Antibody Fv substitutions and predicted binding to SpoVG

The target is the bacterial putative septation protein SpoVG: MEITEVRVFPVNEEKLKAYVTITLDHCFVIRDLKVIHGNTGLFIAMPAKRRKDGTFKDIAHPLNSDTREKMERTILAEYDRELKKGGAAPARATGTDPHED

The starting Fv, numbered sequentially along each chain, is: VH: EVQLVESGGGLVQPGGSLRLSCVASGLTIYYSAMSWVRQAPGKGLEWVSAILRGTDETYYSDSVKGRFTISRDSSMNTLYLQMDSLRVEDTAVYFCARVRPYTSIDSYENTIAFEYWGQGTLVTVSS VL: QSVVTQPPSVSAAPGQKVTISCSGGSFNIGSNAVSWYQQLPGTAPKLLIYDNNKRASGIPDRFSGSKSGTSATLDITGLQTGDEADYYCGTKGIGNSFAVFGGGTKLTVL

Every structure and change in binding described here is computed rather than measured.

What does VH Thr28Asp do, given that this CDR-H1 threonine rests against the target's helical Arg73? It is predicted to boost binding, and the variant becomes the parent, the design to build on and compare against. Aspartate keeps the contact, and its negative charge probably suits the arginine.

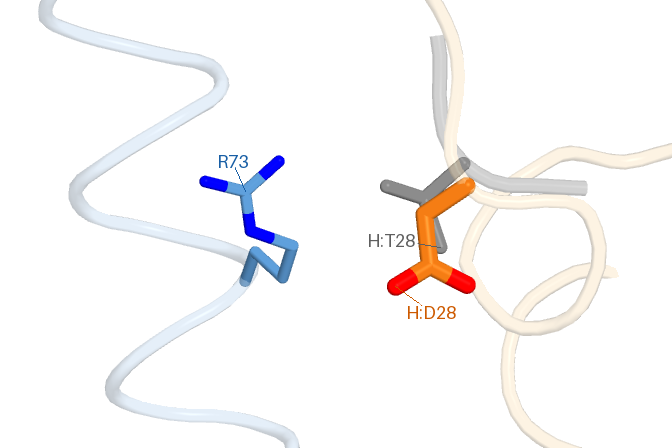
VH Thr28Asp beside target Arg73, with the old side chain gray, the new one orange and the target blue. Here and below, any dashes link polar atoms that lie close in one sampled model; the text counts only contacts that most of the models share.

In CDR-H3, VH Ile105 touches target Phe56, so how does VH Ile105Leu fare? Predicted binding is essentially unchanged, and the parent stays. Leucine also reaches target Ile36 and Ala45, but extra contacts alone are evidently not enough.

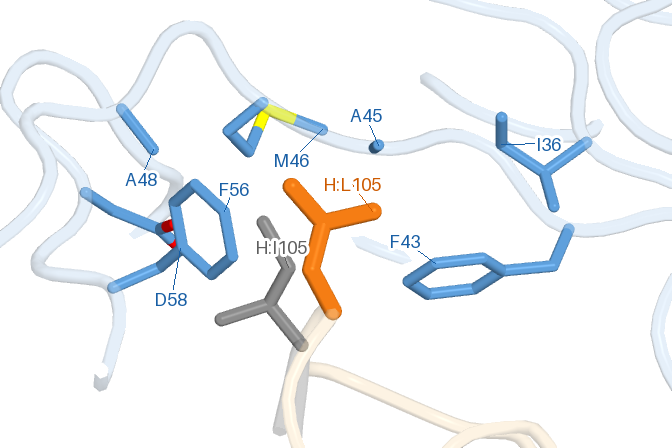
VH Ile105Leu with target Ile36, Ala45 and Phe56.

What follows from VH Tyr31Ala/Glu57Asp/Arg98Lys? The tyrosine lies along target Arg73, Leu76 and Ala77 and hydrogen-bonds to Asp80, the glutamate hydrogen-bonds to target His37, and the arginine forms a salt bridge with target Glu69. The variant is far less likely to bind, by the model, and is dropped. No reliable pose emerges. Shortening all three side chains may remove several anchors together.

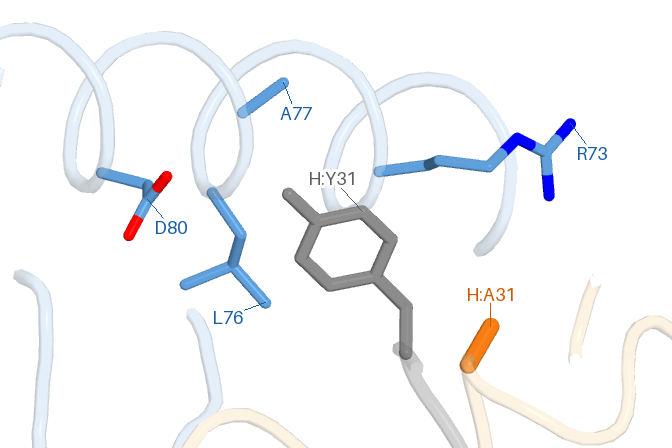
VH Tyr31Ala with target Arg73, Leu76, Ala77 and Asp80.

What if VH Tyr31Lys alone replaces the ring on that target helix? This is computed to be highly unfavorable, again without a dependable pose, so tyrosine stays. Lysine could in principle pair with target Asp80, but presumably cannot replace the ring's broad surface.

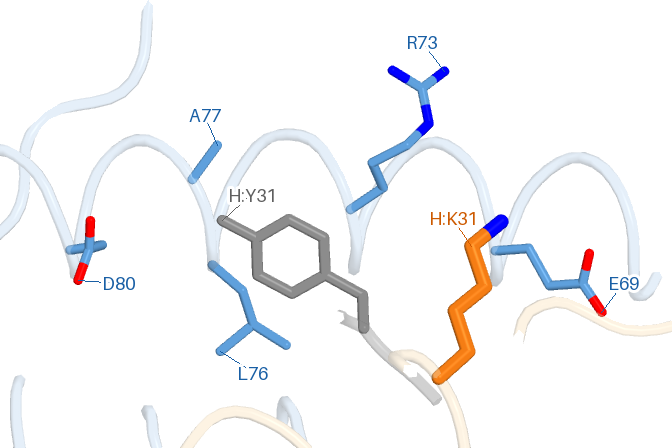
VH Tyr31Lys with target Arg73, Leu76 and Asp80.

How does VH Ile105Leu/Ser107Asn compare, where the isoleucine meets target Phe56 and the serine has no steady partner? The pair is predicted to bind more tightly and becomes the parent. Leucine again adds target Ile36 and Ala45, while a backbone hydrogen bond to target Asn39 appears at VH Tyr108 and disappears at VH Glu109. Since leucine alone is neutral, the asparagine seems to matter, perhaps by shaping the loop, as it makes no lasting target contact.

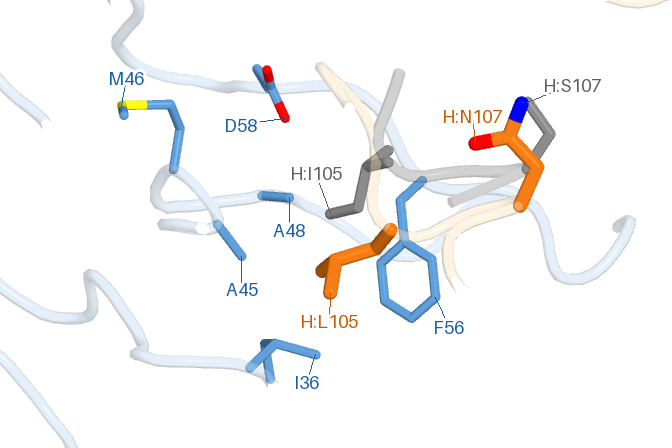
VH Ile105Leu/Ser107Asn with target Ile36, Ala45 and Phe56.

What about VH Tyr102Trp/Leu105Arg/Asp106Glu? The tyrosine hydrogen-bonds to target Asn39 and Thr40, the leucine covers the hydrophobic patch, and the aspartate bonds to the target Phe56 backbone. The set is predicted to diminish binding and is not kept. Tryptophan stays in contact without those hydrogen bonds, glutamate only grazes target Phe56, and arginine bonds to the target Met46 backbone but nears Lys34. Charge repulsion and the lost grip on the strand may both contribute.

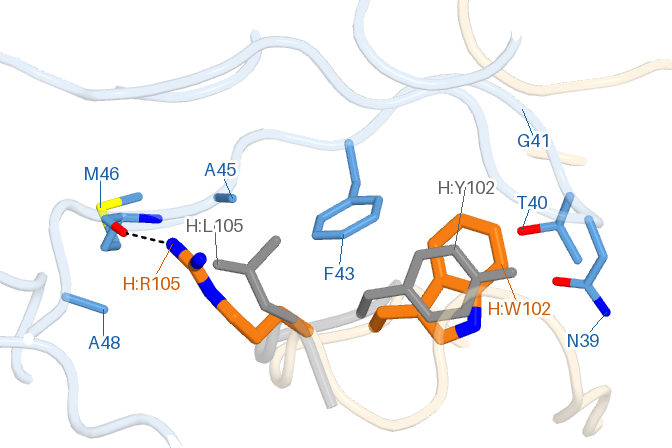
VH Tyr102Trp/Leu105Arg with target Asn39, Thr40, Phe43 and Met46.

What is the effect of VH Arg53Thr/Ser104Phe? The CDR-H2 arginine bonds to the target backbone at Thr40 and Leu42 and pairs with Glu72, while the serine brushes target Phe43. The variant is predicted to bind much more weakly and is set aside. Threonine retains the backbone pairing but loses the salt bridge, a plausible cause, although the phenylalanine, which scarcely reaches target Asp58, may share the blame.

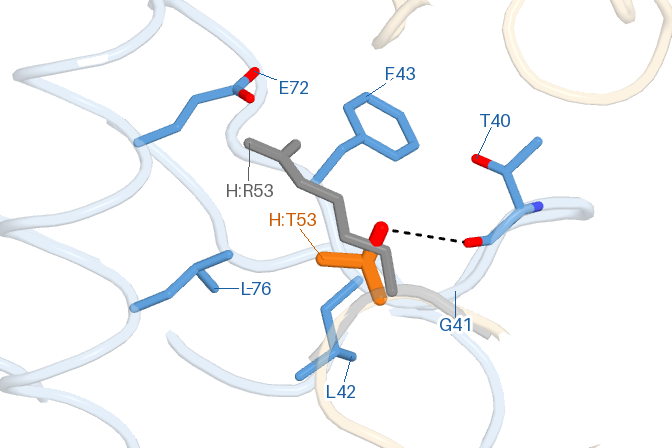
VH Arg53Thr with target Thr40, Leu42 and Glu72.

How does VH Arg98Phe/Leu105Ile/Glu109Asp turn out, when the old residues respectively pair with target Glu69, cover the hydrophobic patch and pair with target Lys15? It is computed to be strongly unfavorable, and the parent stands. Isoleucine holds the patch and aspartate keeps the bridge to target Lys15, but phenylalanine finds no stable partner. The missing bridge to target Glu69 is the likeliest explanation, though it is not tested alone.

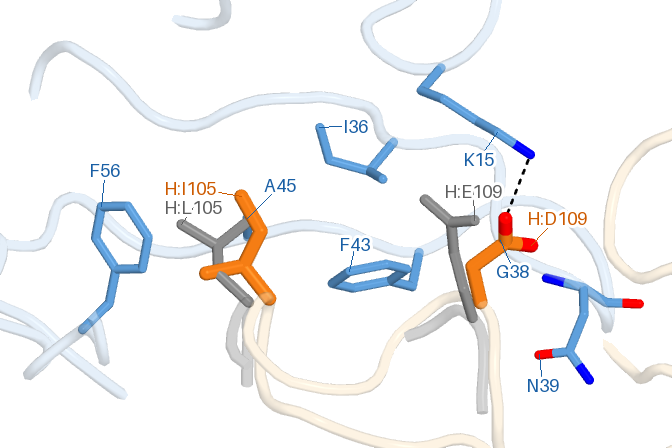
VH Leu105Ile/Glu109Asp with target Lys15, Ile36, Asn39 and Phe56.

What does VL Ala33Ser do at a CDR-L1 position without steady target contact? The variant is about as likely to bind as the parent, by the model, and is not adopted. Serine likewise stays off the target, which probably explains the indifference.

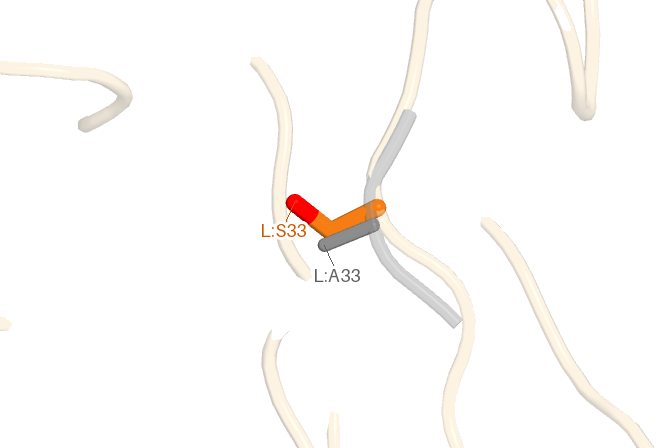
VL Ala33Ser, with no target residue near enough to draw.

What happens with VH Leu52Trp/Arg98Ala/Leu105Phe, which replaces the partners of target Thr40 and Gly41, of Glu69, and of the hydrophobic patch? It is predicted to diminish binding sharply and is discarded. The Fv cannot be placed with confidence, so crowding by the larger rings and loss of the salt bridge remain conjectures.

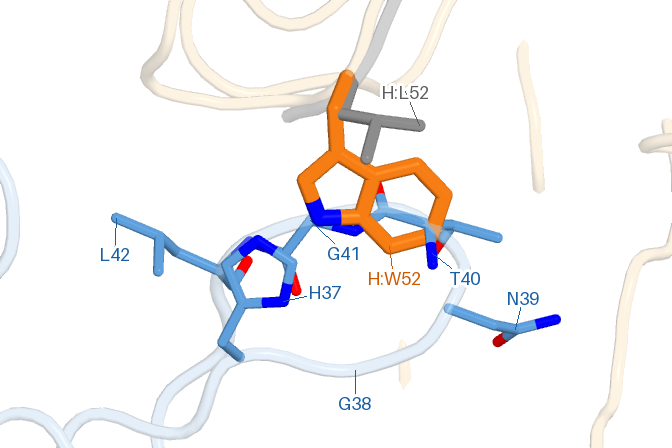
VH Leu52Trp, laid onto the parent's pose, with target Thr40 and Gly41.

How does VH Thr103Val/Tyr108Ser fare? The threonine touches target Arg68, and the tyrosine nestles against target Ile36, Gly38 and Phe43 while pairing backbones with Asn39. The variant is far less likely to bind, by the model, and goes no further. Valine still meets target Arg68 and adds a backbone hydrogen bond, whereas serine loses the tyrosine's contacts, suggesting that the missing ring is the main cost.

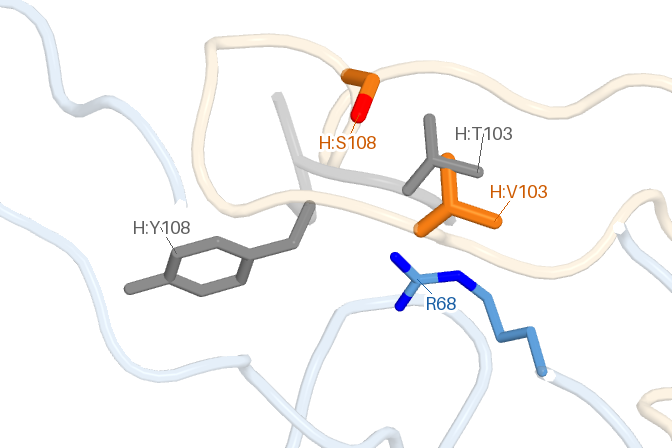
VH Thr103Val/Tyr108Ser with target Arg68, the parent laid onto the variant's pose.

What comes of VH Ile29Val/Tyr102Pro with VL Asn96Asp? Only the tyrosine steadily engages the target, hydrogen-bonding to Asn39 and Thr40 and leaning on Thr40 and Phe43. The combination is computed to be favorable and becomes the parent. Proline keeps only the Phe43 contact. Elsewhere, VH Tyr31, Arg53 and Leu105 settle against target Asp80, Leu76 and Phe43 respectively, while VH Asp28 leaves target Arg73. Proline may stiffen CDR-H3 in a useful shape, but no single substitution can be credited.

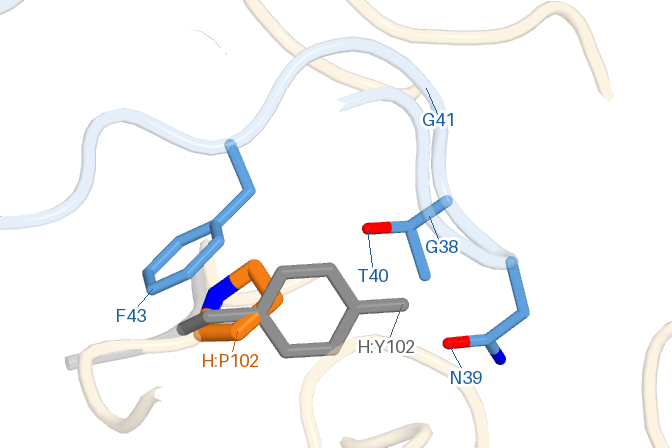
VH Tyr102Pro with target Asn39, Thr40 and Phe43.

With VH Glu109 bridging to target Lys15 and the VH Asn110 backbone bonding to target Asn39, what does VH Glu109Thr/Asn110Asp do? The variant is predicted to bind far more weakly and is not retained. Aspartate engages target Gly38 and Asn39, but threonine has no lasting contact, and VH Leu105 slips off target Phe56. The new contacts apparently fail to offset these losses, notably the salt bridge.

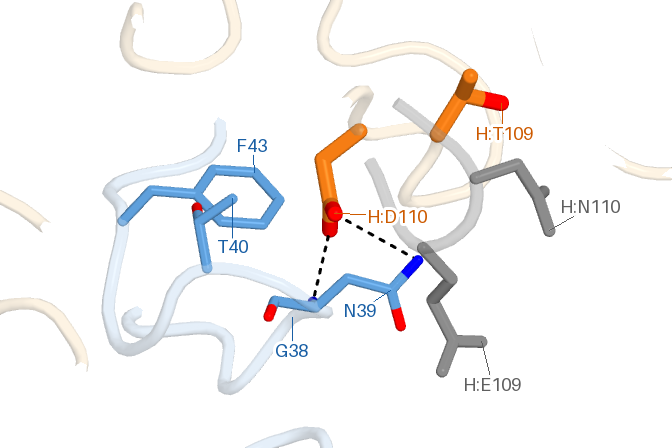
VH Glu109Thr/Asn110Asp with target Gly38 and Asn39, the parent laid onto the variant's pose.

What about VH Tyr31Leu/Gly54Asp, where the tyrosine meets target Leu76, Ala77 and Asp80 and the glycine skims target Leu42 and Asp80? The pair is predicted to diminish binding greatly, so the parent remains. Leucine touches target Arg73 and Leu76 but cannot hydrogen-bond to Asp80. Aspartate meets target Leu42 and Leu76 and brings a like charge near Asp80. Both substitutions seem poorly matched to that acidic residue.

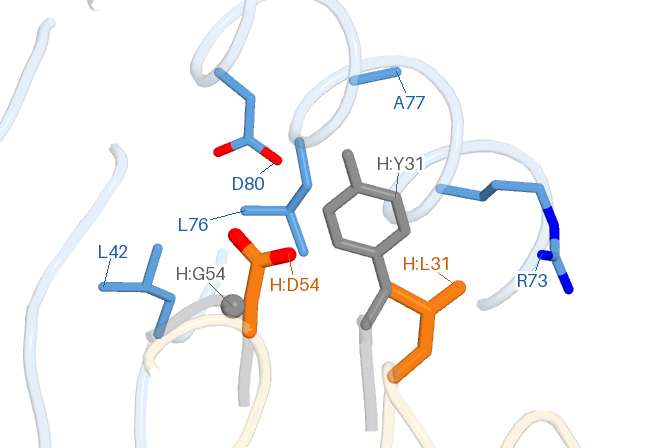
VH Tyr31Leu/Gly54Asp with target Leu42, Leu76 and Asp80.

How does VH Ala33Thr/Leu52Ser/Tyr108Arg compare? The alanine and leucine flank target Thr40, and the tyrosine covers target Ile36, His37, Gly38 and Phe43. The set is computed to be very unfavorable and is left behind. Threonine gains a hydrogen bond to the target Thr40 backbone, but serine hardly reaches that loop and arginine retains only target Phe43. A looser fit around the loop probably outweighs the added bond.

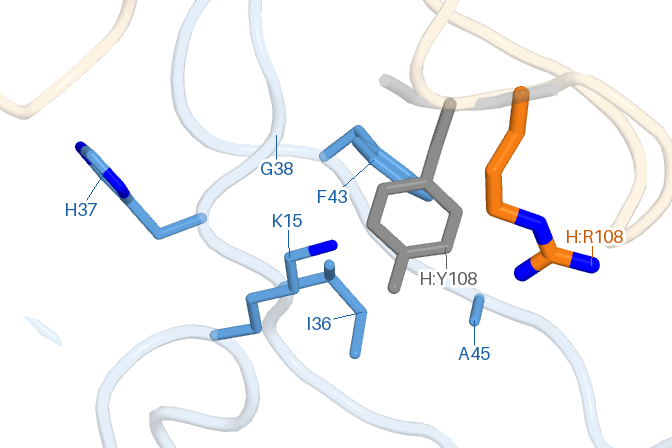
VH Tyr108Arg with target Ile36, His37, Gly38 and Phe43.

What does VH Arg53Tyr do by itself, given that the arginine bonds to the target backbone, touches Gly41 and Leu76, and pairs with Glu72? The variant is much less likely to bind, by the model, and arginine is kept. Tyrosine contacts target Leu42 and Leu76 and hydrogen-bonds to Asp80, but gives up Glu72 and the Thr40 backbone bond. Together with the threonine variant, this suggests that the site prefers a long, positive side chain.

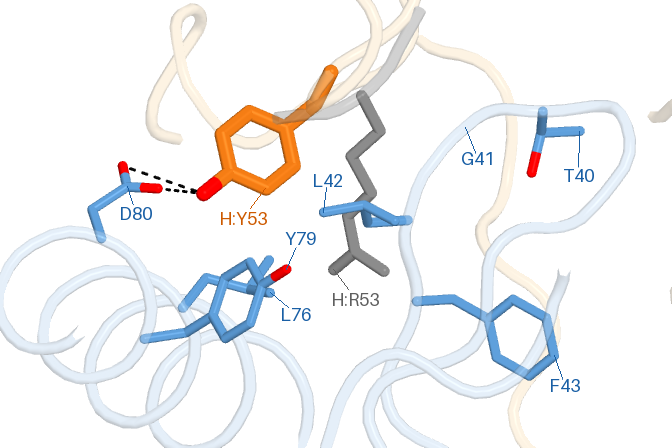
VH Arg53Tyr with target Leu42, Leu76 and Asp80.

The best design carries VH Thr28Asp/Ile29Val/Tyr102Pro/Ile105Leu/Ser107Asn and VL Asn96Asp, and is predicted to bind far more tightly than the start, with a confidently modelled interface: VH: EVQLVESGGGLVQPGGSLRLSCVASGLDVYYSAMSWVRQAPGKGLEWVSAILRGTDETYYSDSVKGRFTISRDSSMNTLYLQMDSLRVEDTAVYFCARVRPPTSLDNYENTIAFEYWGQGTLVTVSS VL: QSVVTQPPSVSAAPGQKVTISCSGGSFNIGSNAVSWYQQLPGTAPKLLIYDNNKRASGIPDRFSGSKSGTSATLDITGLQTGDEADYYCGTKGIGDSFAVFGGGTKLTVL

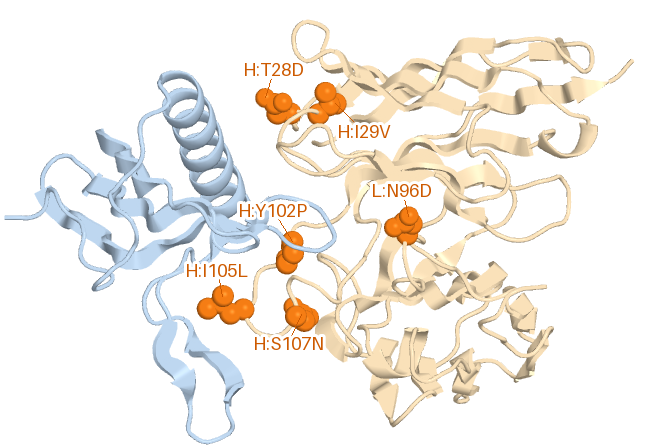
The final complex, with the target pale blue, the Fv pale orange and side chains that differ from the start as orange spheres.

Against SpoVG, the predictions favor tyrosine at VH 31, offering the target helix a ring and Asp80 a hydrogen bond, and tyrosine at VH 108 against target Ile36, Gly38 and Phe43. They favor complementary charges, with VH Arg53, Arg98 and Glu109 facing target Glu72, Glu69 and Lys15, and an acid at VH 28. Aliphatic side chains suit VH 52, beside target Thr40, and VH 105, beside target Ala45 and Phe56.

The computed gains leave the anchoring tyrosines and salt bridges intact, and include VH Pro102 and Asn107 within their combinations. The predictions argue against removing those rings or bridges, and, less certainly because the substitutions come in groups, against an acid at VH 54 or a positive charge at VH 105.